# Variants of a minibinder against a NifU N-terminal domain protein

The target is the NIF system FeS cluster assembly NifU N-terminal domain-containing protein.

Target sequence: MADPRALYQAVILDHNKHPRNFHAVQPHSHSADGHNPLCGDQLHLELRVDSDGRIEDIGFTGDGCAISMASTSIMTEALKGQSIESARALFESFHAVVTDESIEPDPSLGKLSVLAGVRAYPMRVKCATLPWHTLEAALAHE

Starting binder sequence: GPLDRFYLQKLILKIAQLGDLLKLYIFAGDDEDDKNFLRRKLRKVIRQFDDFAEEVKDKVKDREMFNSIKELFNFYKEYFDRYVNN

This is the structural model for those sequences.
Amino acid sequence: MADPRALYQAVILDHNKHPRNFHAVQPHSHSADGHNPLCGDQLHLELRVDSDGRIEDIGFTGDGCAISMASTSIMTEALKGQSIESARALFESFHAVVTDESIEPDPSLGKLSVLAGVRAYPMRVKCATLPWHTLEAALAHE
Amino acid sequence: GPLDRFYLQKLILKIAQLGDLLKLYIFAGDDEDDKNFLRRKLRKVIRQFDDFAEEVKDKVKDREMFNSIKELFNFYKEYFDRYVNN
């Protein structure tokens, strides 16, 4: 990767044009809606968690700004097949990076580290974290 | 007041979204498929700004800030109309 800004734009564009897991999950065990009233982002998240606490399938529908769409797409890609415990740990790592400029992204973030640039723009942080807060809401309603 | 701040922040965020999409459009270069996708997104954000600005035009009390935001939006809109919108 030669230029971090070019990588950021390539990832954002790719995940907006080709959102991963952009579908309903049937059957699903958990679901929630996420809404950012400032930017108008709206998403519906569905997931199926098995008896071992593993995310068998995860998907979303909705519409939003380029950052929220990409963040949601990347989140679903990263979490498919993971345990709920791993998902929460990943969110904690991601949230720390996007809210604190002194924190270096952990390699385990993968593509999520591309979104670290939003931390300079507080309103964009809310777009980047919306899918993760929606995930937490979905998991709270067993 | 808090309601004015909510309205103005929402408008400013739409301008930020427009700027982000214009940067992606420039990044797309000569890729016509990417540019068509981005034109559709850009038209949507522009309409969202126009609709909300019209909705709140008589509700926002800080007229200088509202007019400044509209002026900034028009700058990006003119670029869109001239170089992006086919």

All structures and outcomes here are computed predictions, plausible but untested by experiment.

## Leu24 to Tyr and Lys41 to Gln

Q: Would a mutant with Leu24 to Tyr and Lys41 to Gln bind more weakly than the starting design, or more strongly?

A: Far more weakly, the prediction says. Leu24, in the binder's first helix, rests against target Gln9 and Ile12, while Lys41, in the second, only grazes the target. Tyrosine may be too bulky here, but the mutant cannot be placed reliably, and either change could be responsible. The start remains the working design.

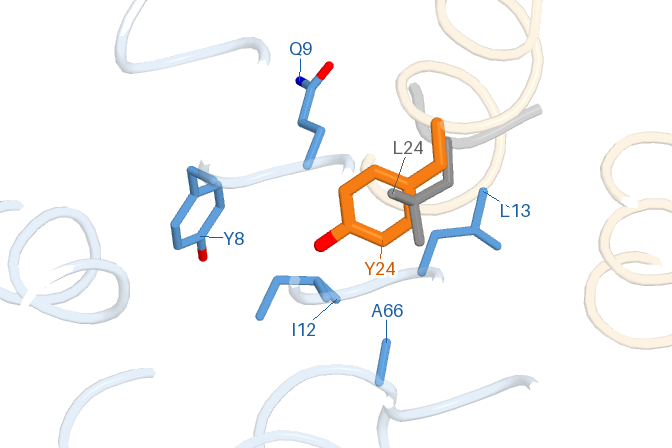
Leu24 to Tyr, with the old side chain in gray, the new one in orange, and target residues including Gln9, Ile12 and Leu13 in blue. Each close-up shows one of several predicted models, with close polar atoms joined by dashes; the discussion ignores those that don't recur across predictions.

## Lys23 to Tyr

Q: Would changing Lys23 to Tyr hurt how this binder sticks to the target?

A: Yes, it is predicted to hurt. Lys23, in the first helix, only brushes target Gln9. That faint contact does not explain the loss, and the mutant's modelled position is too uncertain to interpret. Lysine stays.

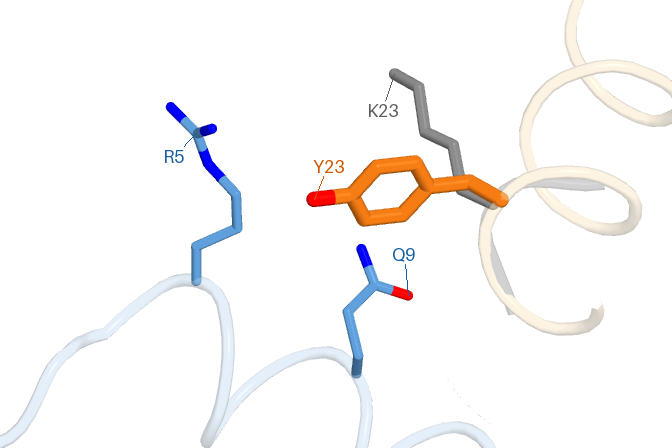
Lys23 to Tyr, shown with target Arg5 and Gln9.

## Leu38 to Gly

Q: Does changing the binder's Leu38 to Gly make the complex less stable?

A: Yes, the modelled association becomes much less stable. This second-helix leucine lies against target Leu13. No dependable structure emerges for the mutant, but glycine removes the hydrophobic side chain and tends to loosen helices, and both effects may contribute. The change is dropped.

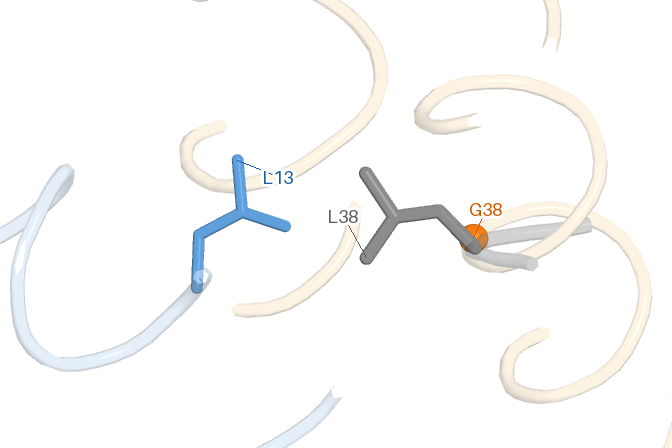
Binder Leu38 to Gly, shown with target Leu13.

## Leu13 to Met

Q: What is the expected outcome of changing the binder's Leu13 to Met?

A: Binding is expected to improve. From the first helix, both side chains meet target Leu38, Cys39 and Met123. Methionine is longer and more flexible, so it may fit this nonpolar patch more closely. The gain comes even though binder Asp33 loses its salt bridge to target Lys17. Met13 joins the working design.

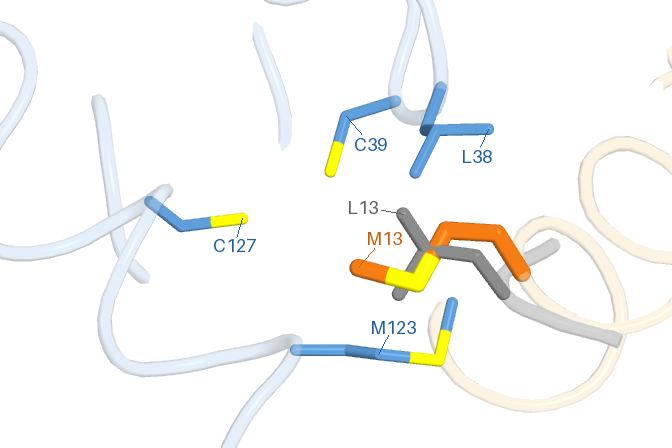
Binder Leu13 to Met, shown with target Leu38, Cys39, Met123 and Cys127.

## Leu24 to Thr

Q: Is the Leu24 to Thr mutant a stronger or weaker binder than the working design?

A: Weaker, by prediction. Leucine packs against target Gln9 and Ile12, whereas threonine hydrogen-bonds to Gln9 and touches target Leu13. Binder Phe27 also loses contact with target Ala10. The new hydrogen bonding apparently cannot replace a larger hydrophobic side chain, so Leu24 stays.

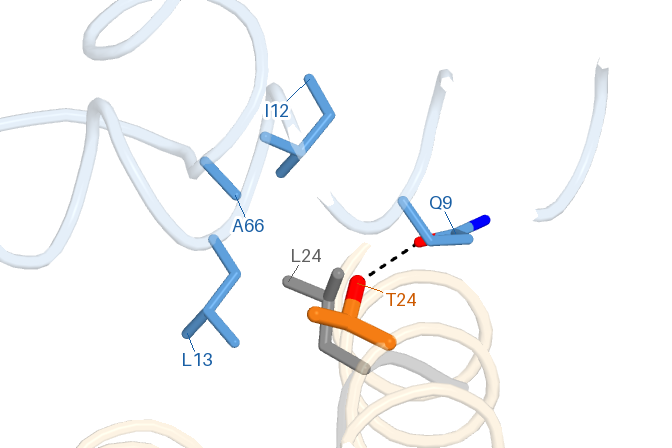
Leu24 to Thr, shown with target Gln9, Ile12, Leu13 and Ala66.

## Phe27 to Leu

Q: Would the Phe27 to Leu mutant bind more weakly than the working design, or more strongly?

A: Much more weakly, as modelled. Phe27, in the first helix, spreads over Ala6, Gln9 and Ala10 on a target helix, and leucine keeps only the Gln9 contact. Being hydrophobic seems insufficient without a broad ring to cover the small alanines. Phe27 is retained.

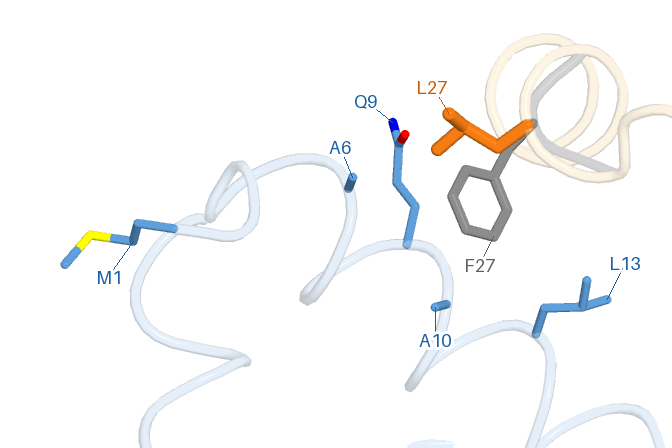
Phe27 to Leu, shown with target residues including Ala6, Gln9 and Ala10.

## Asp34 to Ser

Q: Would changing Asp34 to Ser hurt the binder's hold on the target?

A: No, it is actually predicted to help. Asp34, in the second helix, touches target Leu13 and forms a salt bridge with target Lys17. Serine instead hydrogen-bonds to that lysine, while binder Asp33 regains its bridge to it and binder Lys41 gains one to target Asp63. Removing one of two adjacent negative charges may let the helix settle more favorably. Ser34 is carried forward alongside Met13.

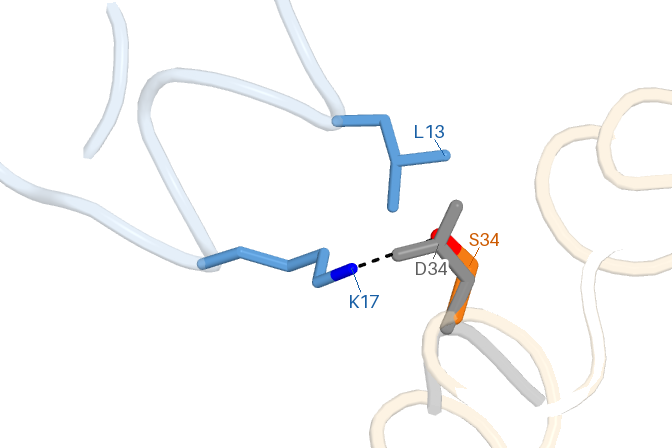
Asp34 to Ser, shown with target Leu13 and Lys17.

## Phe27 to His

Q: Does changing Phe27 to His make the association less stable?

A: Yes, its computed stability falls. Histidine keeps phenylalanine's contacts with target Gln9 and Ala10 but loses Ala6. Its smaller, more polar ring probably covers this surface less well, though it costs less than leucine does. The working design keeps Phe27.

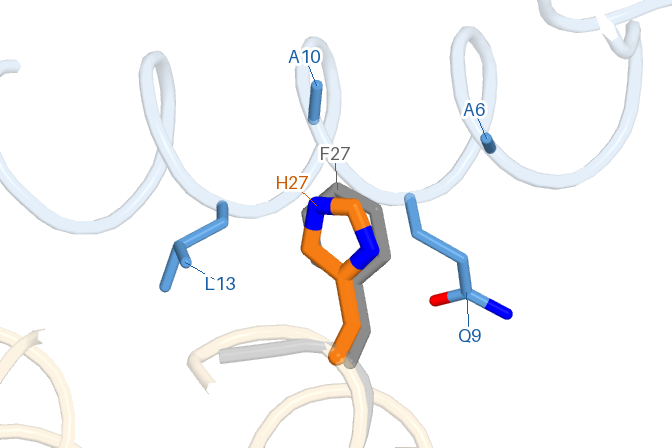
Phe27 to His, shown with target Ala6, Gln9, Ala10 and Leu13.

## Lys23 to Leu and Phe27 to Asp

Q: What is the expected outcome of combining Lys23 to Leu with Phe27 to Asp?

A: Sharply diminished binding is predicted. Position 23 skims target Gln9 with either side chain. Asp27 gives up the ring's packing and only grazes target Arg5 and Gln9, although binder Lys14 gains a hydrogen bond to the backbone of target Cys39. The other position 27 mutants suggest that losing the ring matters, but this pair does not separate the effects. Neither change is kept.

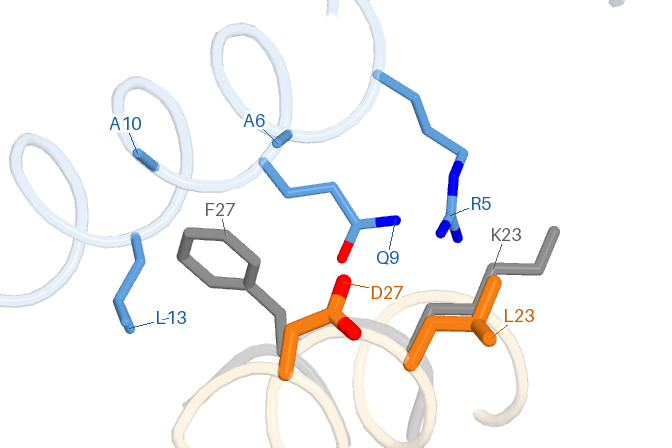
Phe27 to Asp and Lys23 to Leu, shown with target residues including Arg5, Ala6, Gln9 and Ala10.

## Asp31 to Gln

Q: Is the Asp31 to Gln mutant a stronger or weaker binder than the working design?

A: Neither, as the two are predicted to be about on par. Asp31 sits in a binder loop, just within reach of target Lys17, and glutamine makes no lasting target contact. The charge here seems to matter little, and the working design is unchanged.

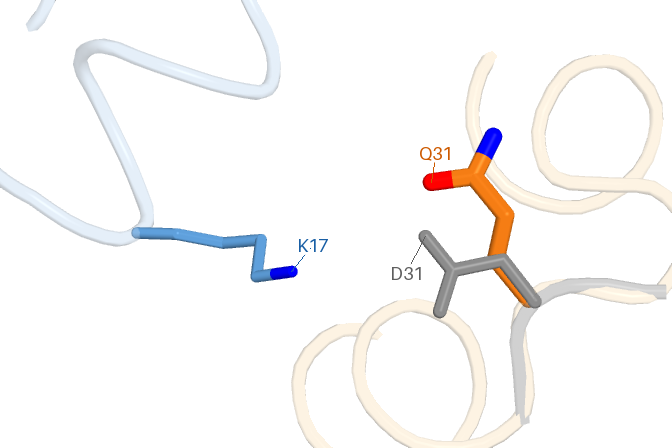
Asp31 to Gln, shown with target Lys17.

## Gln17 to Phe

Q: Would the Gln17 to Phe mutant bind more weakly than the working design, or more strongly?

A: Weaker binding is expected. Gln17, in the first helix, lies against target Cys65 and hydrogen-bonds to the backbone of target Cys39. Phenylalanine touches both cysteines and target Cys127, and binder Ser34 gains contact with target Leu13. The ring cannot supply the hydrogen bond, however, which may outweigh the added packing. Gln17 stays.

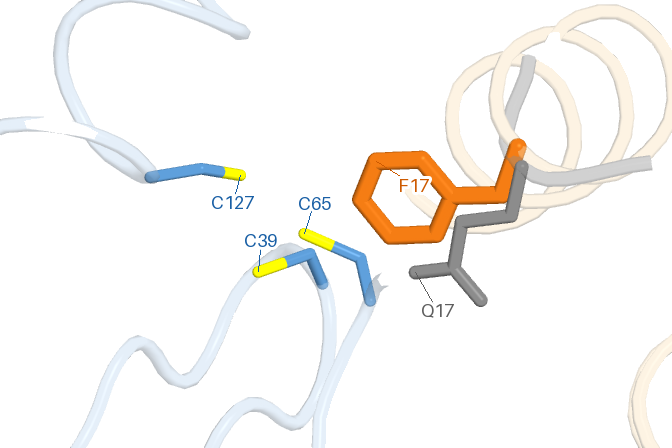
Gln17 to Phe, shown with target Cys39, Cys65 and Cys127.

## Phe27 to Tyr

Q: Would changing Phe27 to Tyr hurt how the binder sticks?

A: No, no real effect is predicted. Tyrosine preserves the contacts with target Ala6, Gln9 and Ala10 and also reaches target Leu13. This supports the idea that the site favors a large aromatic ring. With no clear gain, Phe27 remains.

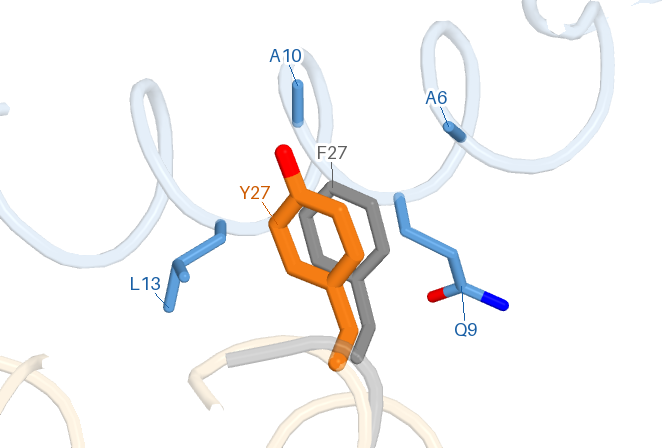
Phe27 to Tyr, shown with target Ala6, Gln9, Ala10 and Leu13.

## Leu21 to Ala

Q: Does changing Leu21 to Ala make the complex less stable?

A: Yes, the modelled complex is less stable. Leu21, in the first helix, lightly touches target Ala66, while alanine has no persistent target contact. Binder Lys41 trades its salt bridge with target Asp63 for contact with Ala66 and a hydrogen bond to the backbone of target Gly64. Leucine may therefore support the interface indirectly, and it is kept.

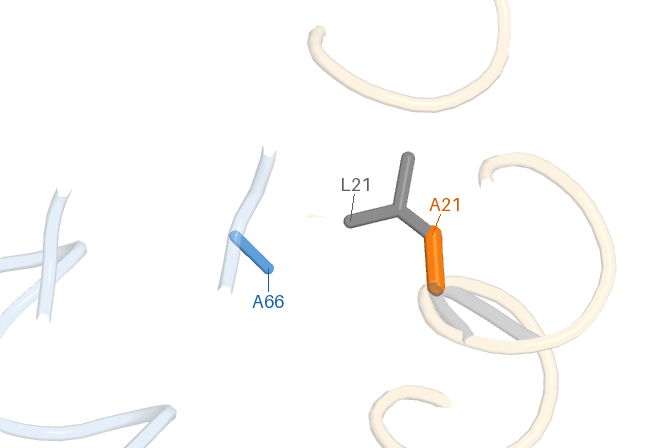
Leu21 to Ala, shown with target Ala66.

## Ala28 to Val and Lys44 to Arg

Q: What is the expected outcome of pairing Ala28 to Val with Lys44 to Arg?

A: Binding is expected to diminish. In the first helix, Ala28 has no regular target partner, and valine just reaches target Leu13. In the second, Arg44 preserves lysine's salt bridge to target Asp63, but binder Lys41 loses its own. Either larger side chain could be disturbing the fit, and both changes are set aside.

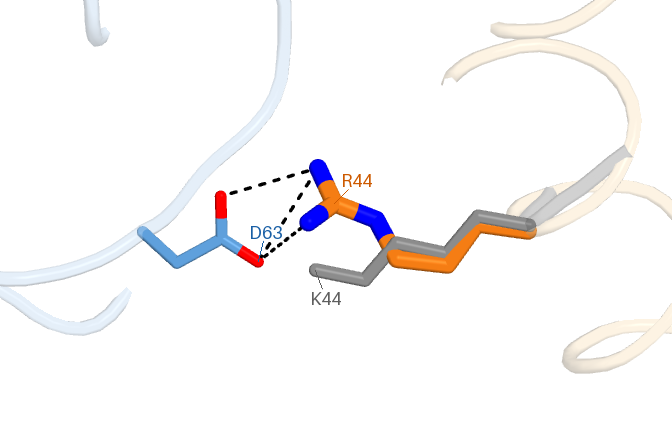
Lys44 to Arg, shown with target Asp63.

## Lys10 to Glu

Q: Is the Lys10 to Glu mutant a stronger or weaker binder than the working design?

A: Weaker, as computed. Lys10, in the first helix, leans on target Leu38, whereas glutamate only skims that residue and target Pro37. Lysine's long hydrocarbon stem probably suits this nonpolar loop better than a shorter acidic side chain does. Lys10 stays.

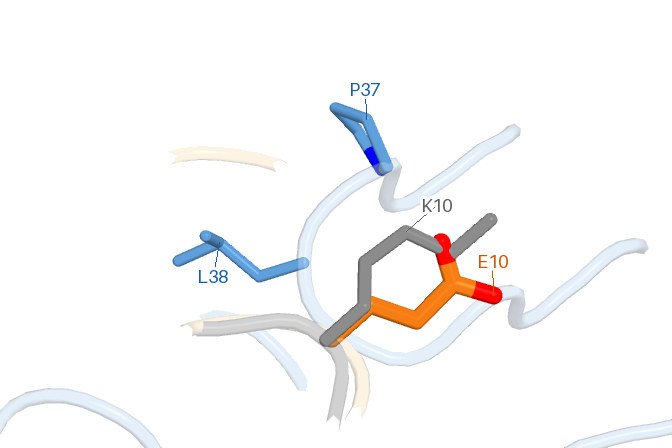
Lys10 to Glu, shown with target Pro37 and Leu38.

## Lys23 to Arg and Ser68 to Lys

Q: Would a mutant with Lys23 to Arg and Ser68 to Lys bind more weakly than the working design, or more strongly?

A: More strongly, according to the prediction. Arg23 only brushes target Gln9, as lysine does, and position 68, in the third helix, has no sustained target contact either way. Elsewhere, binder Met13 gains contact with target Arg124, binder Leu24 meets target Leu13, and binder Lys14 hydrogen-bonds to the backbone of target Cys39. The benefit may be indirect and cannot be assigned to either change alone. Both are kept.

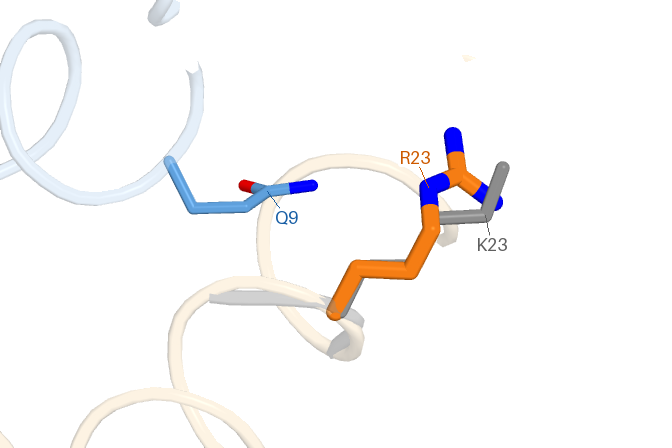
Lys23 to Arg, shown with target Gln9.

## What this target wants from a binder

The best design carries Leu13 to Met, Lys23 to Arg, Asp34 to Ser and Ser68 to Lys. Its interface is modelled with confidence, and it is predicted to bind far better than the start.

Final binder sequence: GPLDRFYLQKLIMKIAQLGDLLRLYIFAGDDEDSKNFLRRKLRKVIRQFDDFAEEVKDKVKDREMFNKIKELFNFYKEYFDRYVNN

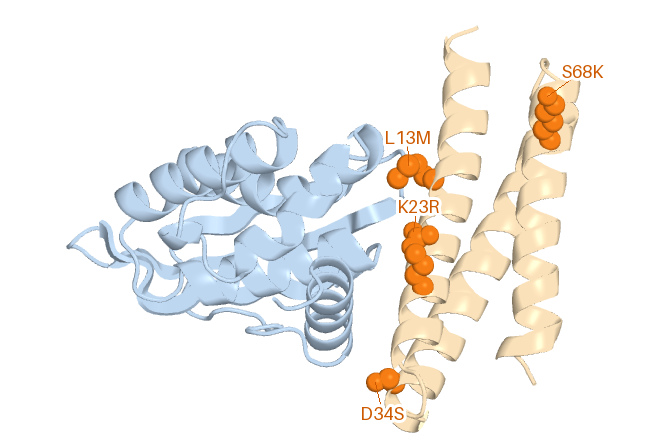
The whole final complex, with the target in pale blue, the binder in pale orange and the side chains that differ from the start as orange spheres.

Against the target helix spanning Ala6 to Leu13, the predictions favor broad hydrophobic cover: Phe or Tyr at binder position 27 and leucines at 24 and 38. Leucine is also preferred to alanine at 21.

Around the target's Pro37 to Cys39 loop, they favor flexible methionine at binder position 13, long-stemmed lysine at 10 and hydrogen-bonding glutamine at 17. Binder Phe6 and Lys14 also engage this loop, and binder Asp20 pairs with target Arg124, though these three are never varied.

Along the second helix, the favored arrangement presents Asp33, a small neutral Ser34 and Phe37 to target Lys17, and both Lys41 and Lys44 to target Asp63.

The predictions argue against shrinking the binder's hydrophobic side chains at 21, 24, 27 or 38, placing glutamate at 10 or tyrosine at 23, and trading the hydrogen bond at 17 for an aromatic ring.